The target was a carboxypeptidase regulatory-like domain-containing protein from Natronospirillum.

Target sequence: MKTLMQLASTGLLALALALPAAALDYWSGGVGSEARAEAPTDYNTTFEFFERSGSFLAGVEVRLTDGNGDVLLETTSTGPWLMVNLDEGAYRIEATRESTGEVQRVRFNVASGQQEKYGLRFME

Starting minibinder sequence: QLSEDERLESASAILFKVLEGVNPDDLDKEEKDKIIDEAFKLFLEEYGEEGSLSDEEIEEALKYFKENIDWRISVVRNDKKNELEEEED

Predicted structure:
């Protein structure tokens, strides 16, 4: 009886750790003028990726976290733009250029009712 | 004659170039307007002499600089912030 009740406590902890996490909807693209013209307009946050020269980059691994440290998105960009919808709050993006392994970071705040744009420039 | 993609990437590169010697903090509107004018002058020096740009393409470049100056300043500011954090380690 005692051993069975202690195992039930362990099972409850595991259930609490399995809270459902909604996958953050996102869009990535912008390679070429036609793709840029077709970019959606219903996202409130845009990230744009550059190399040092100002040329646009694709193939950027992104980890987006909220102010609590919870990971909201992990994906790889397919063009120079990555777009998401975020509630008001504080966030961090960590971006890794796949070709070089260089990491760039931005901390930012999203205000209600505003469109936000953030750029990250990779040096190598 | 430049494609639209080449014009956009050239404008992007020029905007970073004009900001290289600029302190990104506390820029006011007059200072930003001067940066935009410098970027536009460089764009015309690079491309305008060959007669390859229409009036629309020239206006497109100026619009790009005006629309992206604040955001580009923030990129440069973030570059300096990340550089300083690496030095503290």
């Amino acid at each position: 009886m005692k051993t069975l009740m202690q195992l039930a406590s362990t099972g409850l902890l595991a259930l609490a750790l399995a809270l459902p996490a909604a996958a953050l909807d996102y869009w990535s693209g912008g390679v070429g003028s036609e793709a840029r013209a077709e970019a959606p307009t219903d996202y409130n946050t845009t990230f744009e990726f550059f190399e040092r020269s100002g040329s646009f980059l694709a193939g950027v691994e992104v980890r987006l976290t909220d102010g609590n440290g919870d990971v909201l998105l992990e994906t790889t960009s397919t063009g120079p733009w990555l777009m998401v919808n975020l509630d008001e709050g504080a966030y961090r993006i960590e971006a890794t250029r796949e070709s070089t392994g260089e990491v760039q970071r931005v901390r930012f705040n999203v205000a209600s009712g505003q469109q936000e744009k953030y750029g990250l420039r990779f040096m190598e | 004659q430049l494609s639209e993609d080449e014009r956009l990437e050239s404008a992007s590169a020029i905007l970073f170039k004009v900001l290289e010697g600029v302190n990104p903090d506390d820029l006011d509107k007059e200072e930003k307007d001067k940066i935009i004018d410098e970027a536009f002058k460089l764009f015309l020096e690079e491309y305008g002499e060959e007669g390859s740009l229409s009036d629309e393409e020239i206006e497109e470049a100026l619009k790009y600089f005006k629309e992206n100056i604040d955001w580009r300043i923030s990129v440069v500011r973030n570059d300096k912030k990340n550089e300083l954090e690496e030095e503290e380690d």

All structures and outcomes here were computed predictions about the interface, and none was checked by experiment.

## Round 1: positions 12 and 75

Changing the binder from S to Y at position 12 (helix 1) and V to T at position 75 (helix 3) made it rank far worse than the start. Y12 lay against target F50, G54 and F56 but gave up serine's hydrogen bond to the G54 backbone, while T75 still met target G119. The lost bond was a plausible cause, though neither substitution was tested alone.

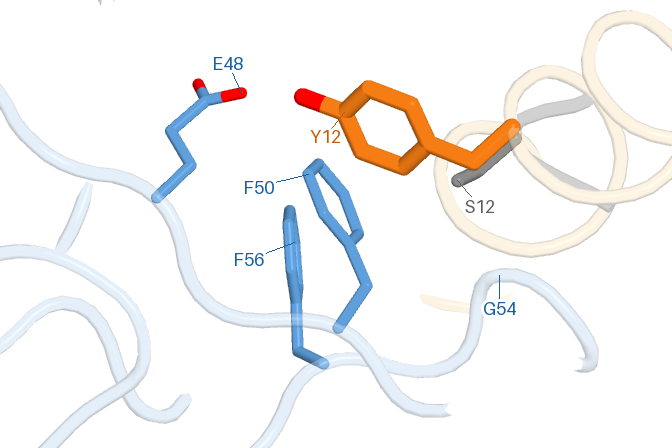
S to Y at position 12, with the old side chain gray, the new one orange, and target E48, F50, G54 and F56 blue. Throughout, dashed lines are the polar contacts of just the one model drawn; some don't hold up in repeat predictions, and the text doesn't count them.

## Round 2: positions 5 and 68

With D to Q at position 5 (helix 1) and N to K at position 68 (helix 3), computed binding went down sharply. D5 had made a salt bridge with target R36 and a hydrogen bond to the target's S33 backbone; neutral Q5 only hydrogen-bonded to R36. Position 68 traded a hydrogen bond to target K117 for a positive charge beside that lysine. Either electrostatic change could have hurt.

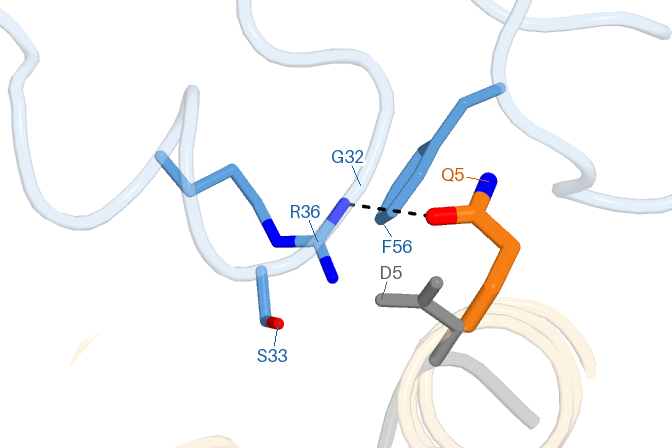
D to Q at position 5, with target G32, S33, R36 and F56.

## Round 3: positions 5 and 76

D to E at position 5, paired with V to F at position 76 in helix 3, scored far below the start. Glutamate kept the charge but lost the bonds to target S33 and R36, only grazing V31, which suggested that aspartate's shorter reach mattered. F76 settled against target R121, while binder N82 lost its hydrogen bond to target Q104.

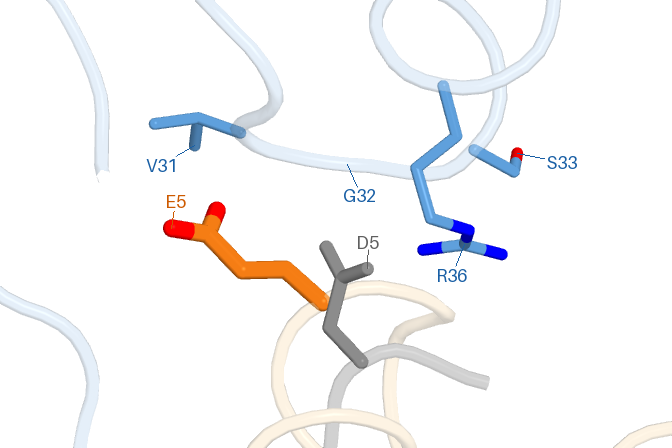
D to E at position 5, with target V31, G32, S33 and R36.

## Round 4: position 71

W to F at position 71, in helix 3, outperformed the start in silico and became the working design. Tryptophan had rested on target K117, whereas phenylalanine reached E48, F50, K117, Y118 and G119. The smaller ring apparently fitted more closely against the target's strands, where glycine's lack of a side chain could leave room for a flat group.

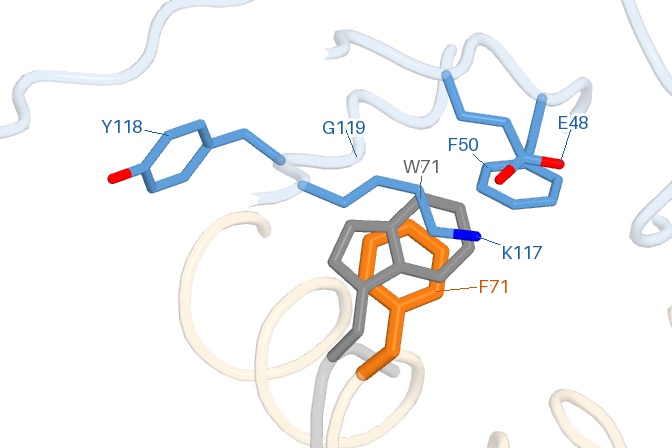
W to F at position 71, with target E48, F50, K117, Y118 and G119.

## Round 5: positions 74 and 79

S to P at position 74 and D to Y at position 79, both in helix 3, together ranked far worse than the working design. No reliable binding arrangement emerged. S74 had made no lasting target contact, but proline tends to disrupt helices, and tyrosine removed the charge that had paired D79 with target R121.

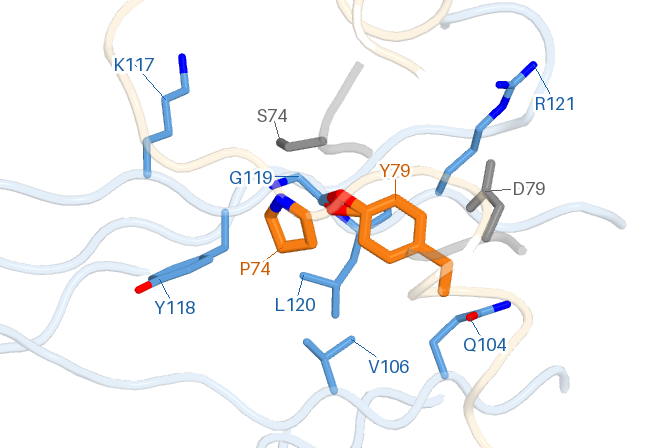
S to P at position 74 and D to Y at position 79, with target residues including Q104, V106 and R121.

## Round 6: position 79

On its own, D to Y at position 79 scored below the working design. Aspartate had sat against target R121 and M123, forming a salt bridge with the arginine; tyrosine merely brushed Q104 and R121. The missing charge pair probably explained this drop, and the steeper one in round 5 suggested a further cost from proline.

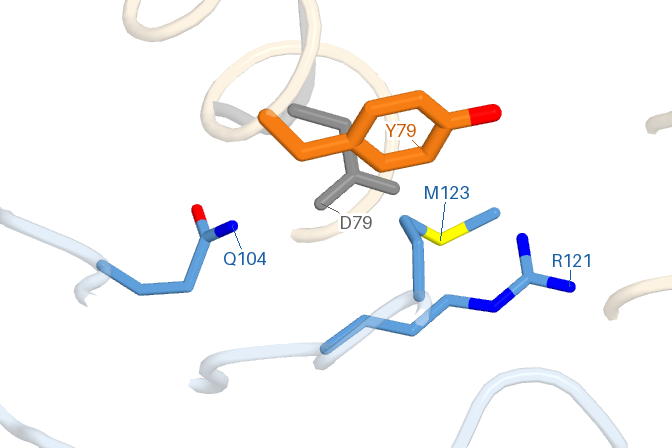
D to Y at position 79, with target Q104, R121 and M123.

## Round 7: positions 64 and 72

Combining Y to F at position 64 with R to K at position 72, both in helix 3, sent computed binding far down. Y64 had no consistent target contact, and R72 had leaned on target F50. The variant could not be placed with confidence, so its contacts offered no explanation.

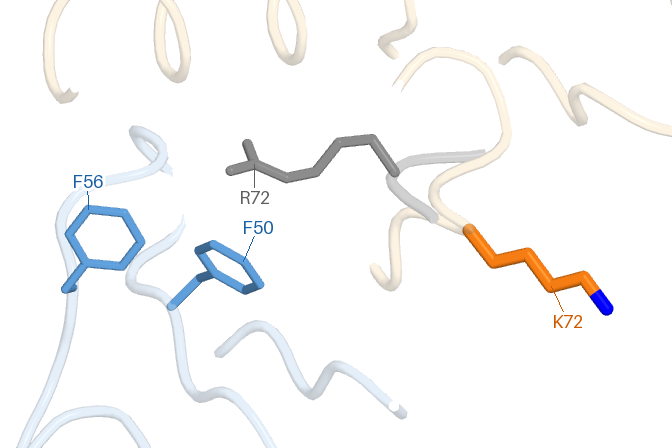
R to K at position 72, with the variant overlaid on the earlier design's pose beside target F50 and F56.

## Round 8: position 72

R to K at position 72 alone underperformed in silico. Lysine still touched target F50, although binder S12 lost contact with target F56. Arginine's flat guanidinium group may have suited the F50 ring better than lysine's flexible tip. The milder loss hinted that the position 64 substitution had also contributed in round 7.

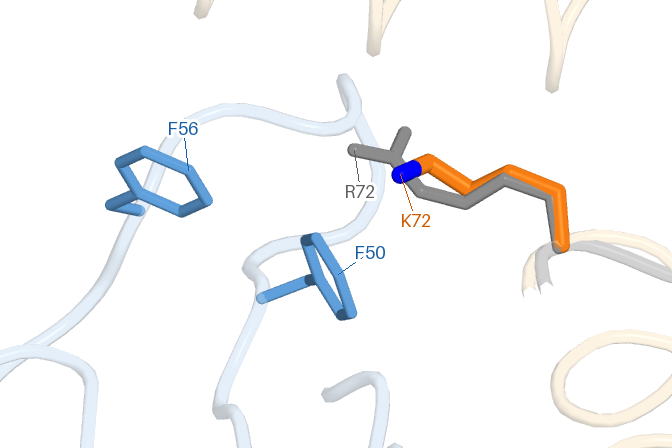
R to K at position 72, with target F50 and F56.

## Round 9: position 72

R to D at position 72 ranked far worse, and the modelled complex was too uncertain to read. A short, negatively charged side chain would be expected to cover target F50 poorly, and it might also have repelled nearby target E48.

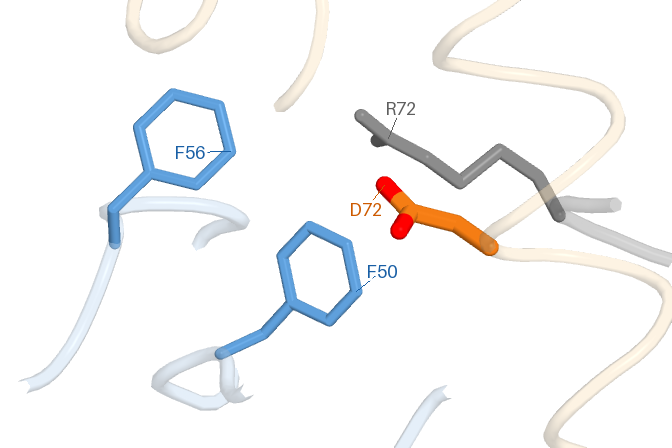
R to D at position 72, with the variant overlaid on the earlier design's pose beside target F50 and F56.

## Round 10: positions 16 and 71

After F to H at position 16 (helix 1) and F to L at position 71, computed binding fell steeply, with no dependable placement of the binder. F16 had covered target F50, G54 and R121, and F71 had also met F50. Making one ring more polar and replacing the other with a branched chain probably weakened this cluster, in unknown shares.

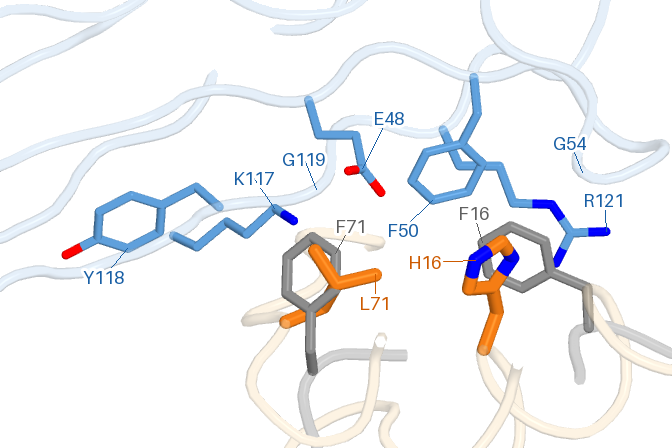
F to H at position 16 and F to L at position 71, with target residues including F50, G54, Y118 and R121.

## Round 11: positions 12 and 82

A variant carrying S to A at position 12 and N to Q at position 82 (helix 3) scored far below the working design. Q82 preserved the hydrogen bonds to target Q104 and the R105 backbone. A12 touched target G54 but had no hydroxyl to bond with its backbone. As in round 1, the missing serine was a suspect, without being isolated.

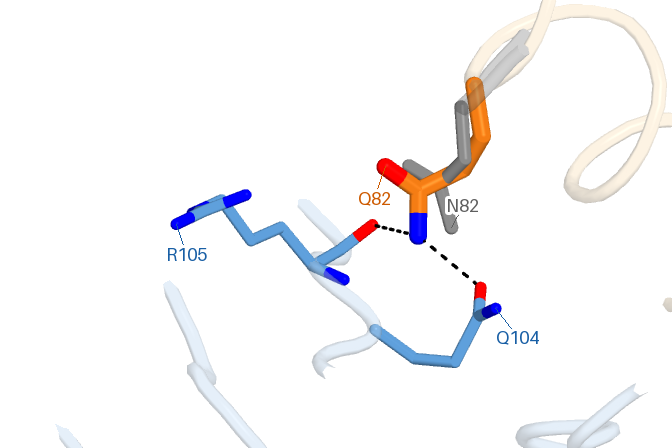
N to Q at position 82, with target Q104 and R105.

## Round 12: position 82

With N to K at position 82, computed binding went down. Lysine retained a hydrogen bond to target Q104, but both it and binder N78 lacked the earlier bonds to the target's R105 backbone. An amide, which can both donate and accept hydrogen bonds, seemed better matched to this strand.

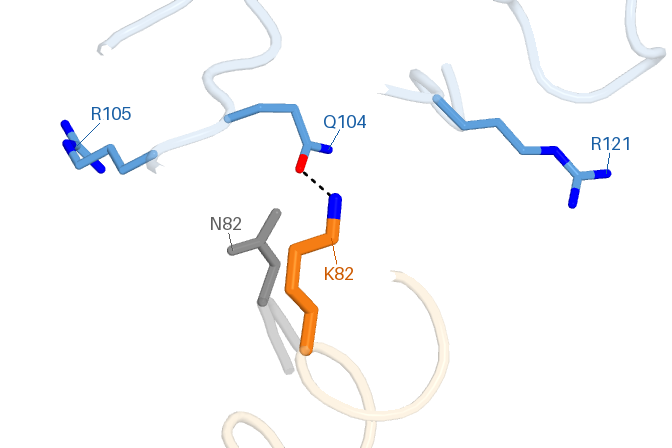
N to K at position 82, with target Q104, R105 and R121.

## Round 13: position 9

E to P at position 9, in helix 1, heavily underperformed in silico. Glutamate had hydrogen-bonded to target S55 and lain against S55 and F56; proline held no stable contact. The binder shifted, and its S12 lost both the bond to target G54 and the contact with F56. Proline may have distorted the helix as well as removing a useful side chain.

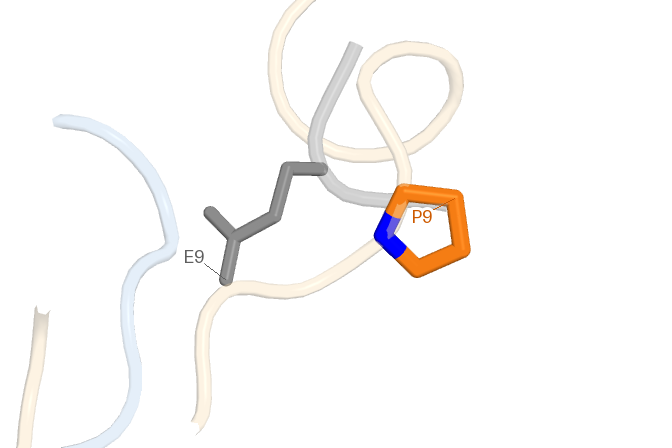
E to P at position 9, with the old binder overlaid on the new pose and no target residue near enough to draw.

## Round 14: position 8

L to E at position 8, in helix 1, ranked about level with the working design and was not kept. Leucine's packing against target R36 and F56 gave way to a salt bridge with R36, and binder D5 gained contacts with target S33. The gains and losses appeared to cancel.

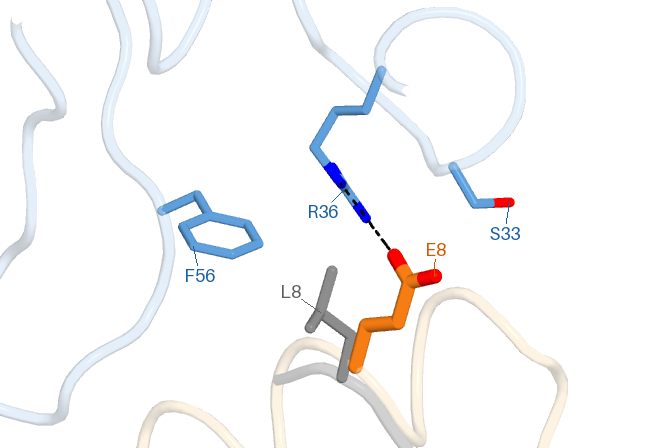
L to E at position 8, with target S33, R36 and F56.

## Round 15: position 72

R to Y at position 72 left computed binding essentially unchanged, so arginine stayed. Tyrosine rested on target F50 as arginine had. Taken with the lysine and aspartate results, this suggested that a large, flat group mattered more here than a positive charge.

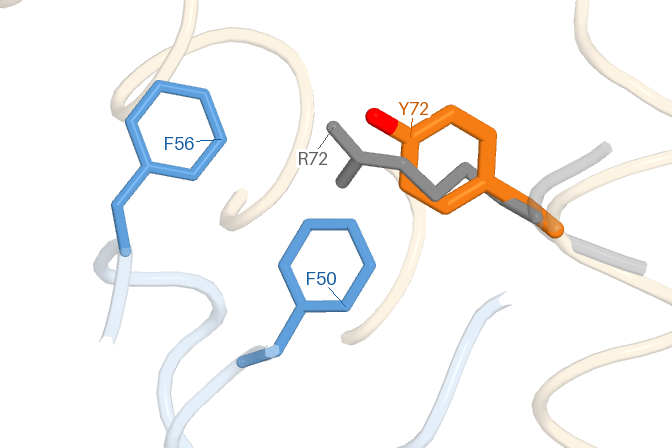
R to Y at position 72, with target F50 and F56.

## Round 16: position 9

E to L at position 9 scored far below the working design. Leucine still met target F56 but lost the hydrogen bond and packing with S55. Binder D5 and S12 also lost contact with target G32 and F56, respectively. Because leucine suits helices, the result pointed to glutamate's own interactions, beyond any backbone damage from proline in round 13.

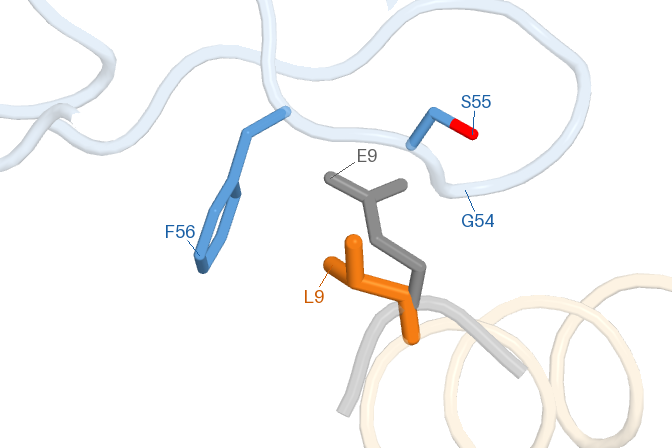
E to L at position 9, with target G54, S55 and F56.

## Round 17: positions 16 and 85

F to W at position 16 together with E to D at position 85 (helix 3) ranked far worse and gave no trustworthy complex. Tryptophan may have been too bulky for the space between target F50, G54 and R121, or the shorter aspartate may have missed E85's salt bridge with target R107.

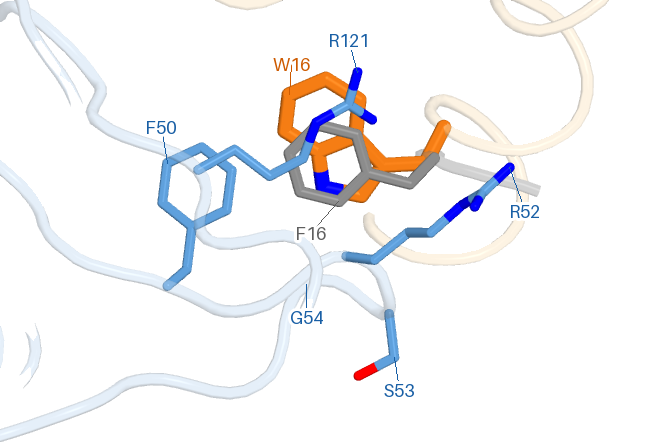
F to W at position 16, with target F50, R52, S53, G54 and R121.

## Round 18: positions 13 and 89

With A to I at position 13 (helix 1) and D to N at position 89 (the terminal loop), computed binding went up, and both substitutions were kept. Alanine had only skimmed target S53 and G54, whereas the larger isoleucine nestled against both. Position 89 had no persistent target contact before or after. Elsewhere, binder D5 gained packing with target S33, and binder K81 came near the like-charged target R107. Fuller coverage of the target loop was the likelier benefit, but it was not tested separately.

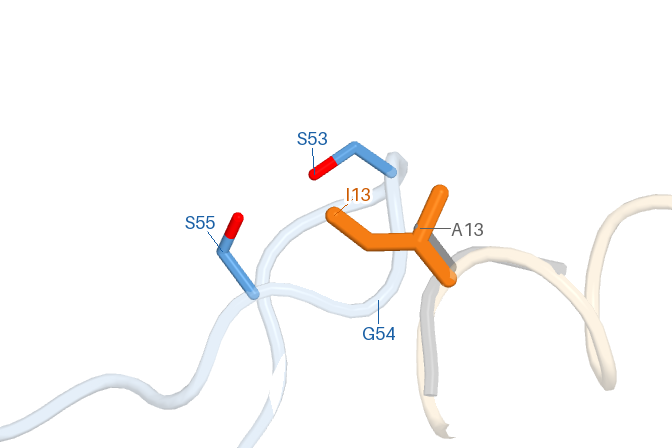
A to I at position 13, with target S53, G54 and S55.

## The resulting design

The best design came from round 18 and ranked far better than the start. It carried A to I at position 13, W to F at position 71 and D to N at position 89.

Final sequence: QLSEDERLESASIILFKVLEGVNPDDLDKEEKDKIIDEAFKLFLEEYGEEGSLSDEEIEEALKYFKENIDFRISVVRNDKKNELEEEEN

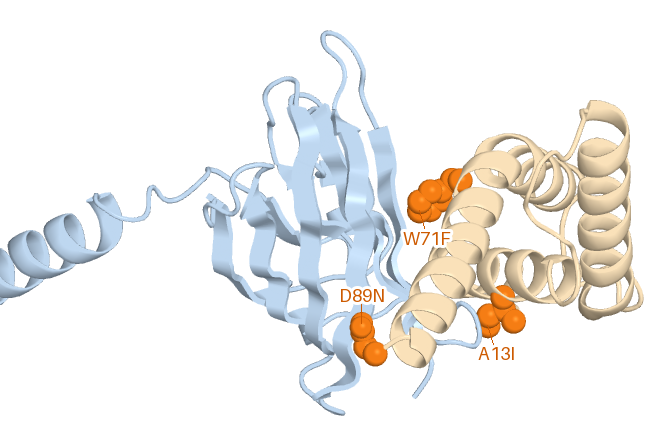
The whole final complex, with the target pale blue, the binder pale orange and the side chains that differ from the start as orange spheres.

## What the predictions favored

On binder helix 1, the predictions favored well-placed polar groups: aspartate at 5 for target S33 and R36, glutamate at 9 for S55 and F56, and serine at 12 for the G54 backbone. Isoleucine at 13 and phenylalanine at 16 supplied nonpolar cover around target G54. Of these positions, only 9 was varied alone. Position 8 accepted leucine or glutamate.

On helix 3, they favored phenylalanine at 71 across the target's strands, a flat arginine or tyrosine at 72 on target F50, aspartate at 79 against R121, and an amide at 82 for Q104 and the R105 backbone. Binder N78 and E85 added links to target R105 and R107, respectively.

The changes to avoid, by these predictions, were prolines in the contacting helices, tryptophan at 71, lysine or aspartate at 72, and trading a hydrogen bond or salt bridge for nonpolar bulk.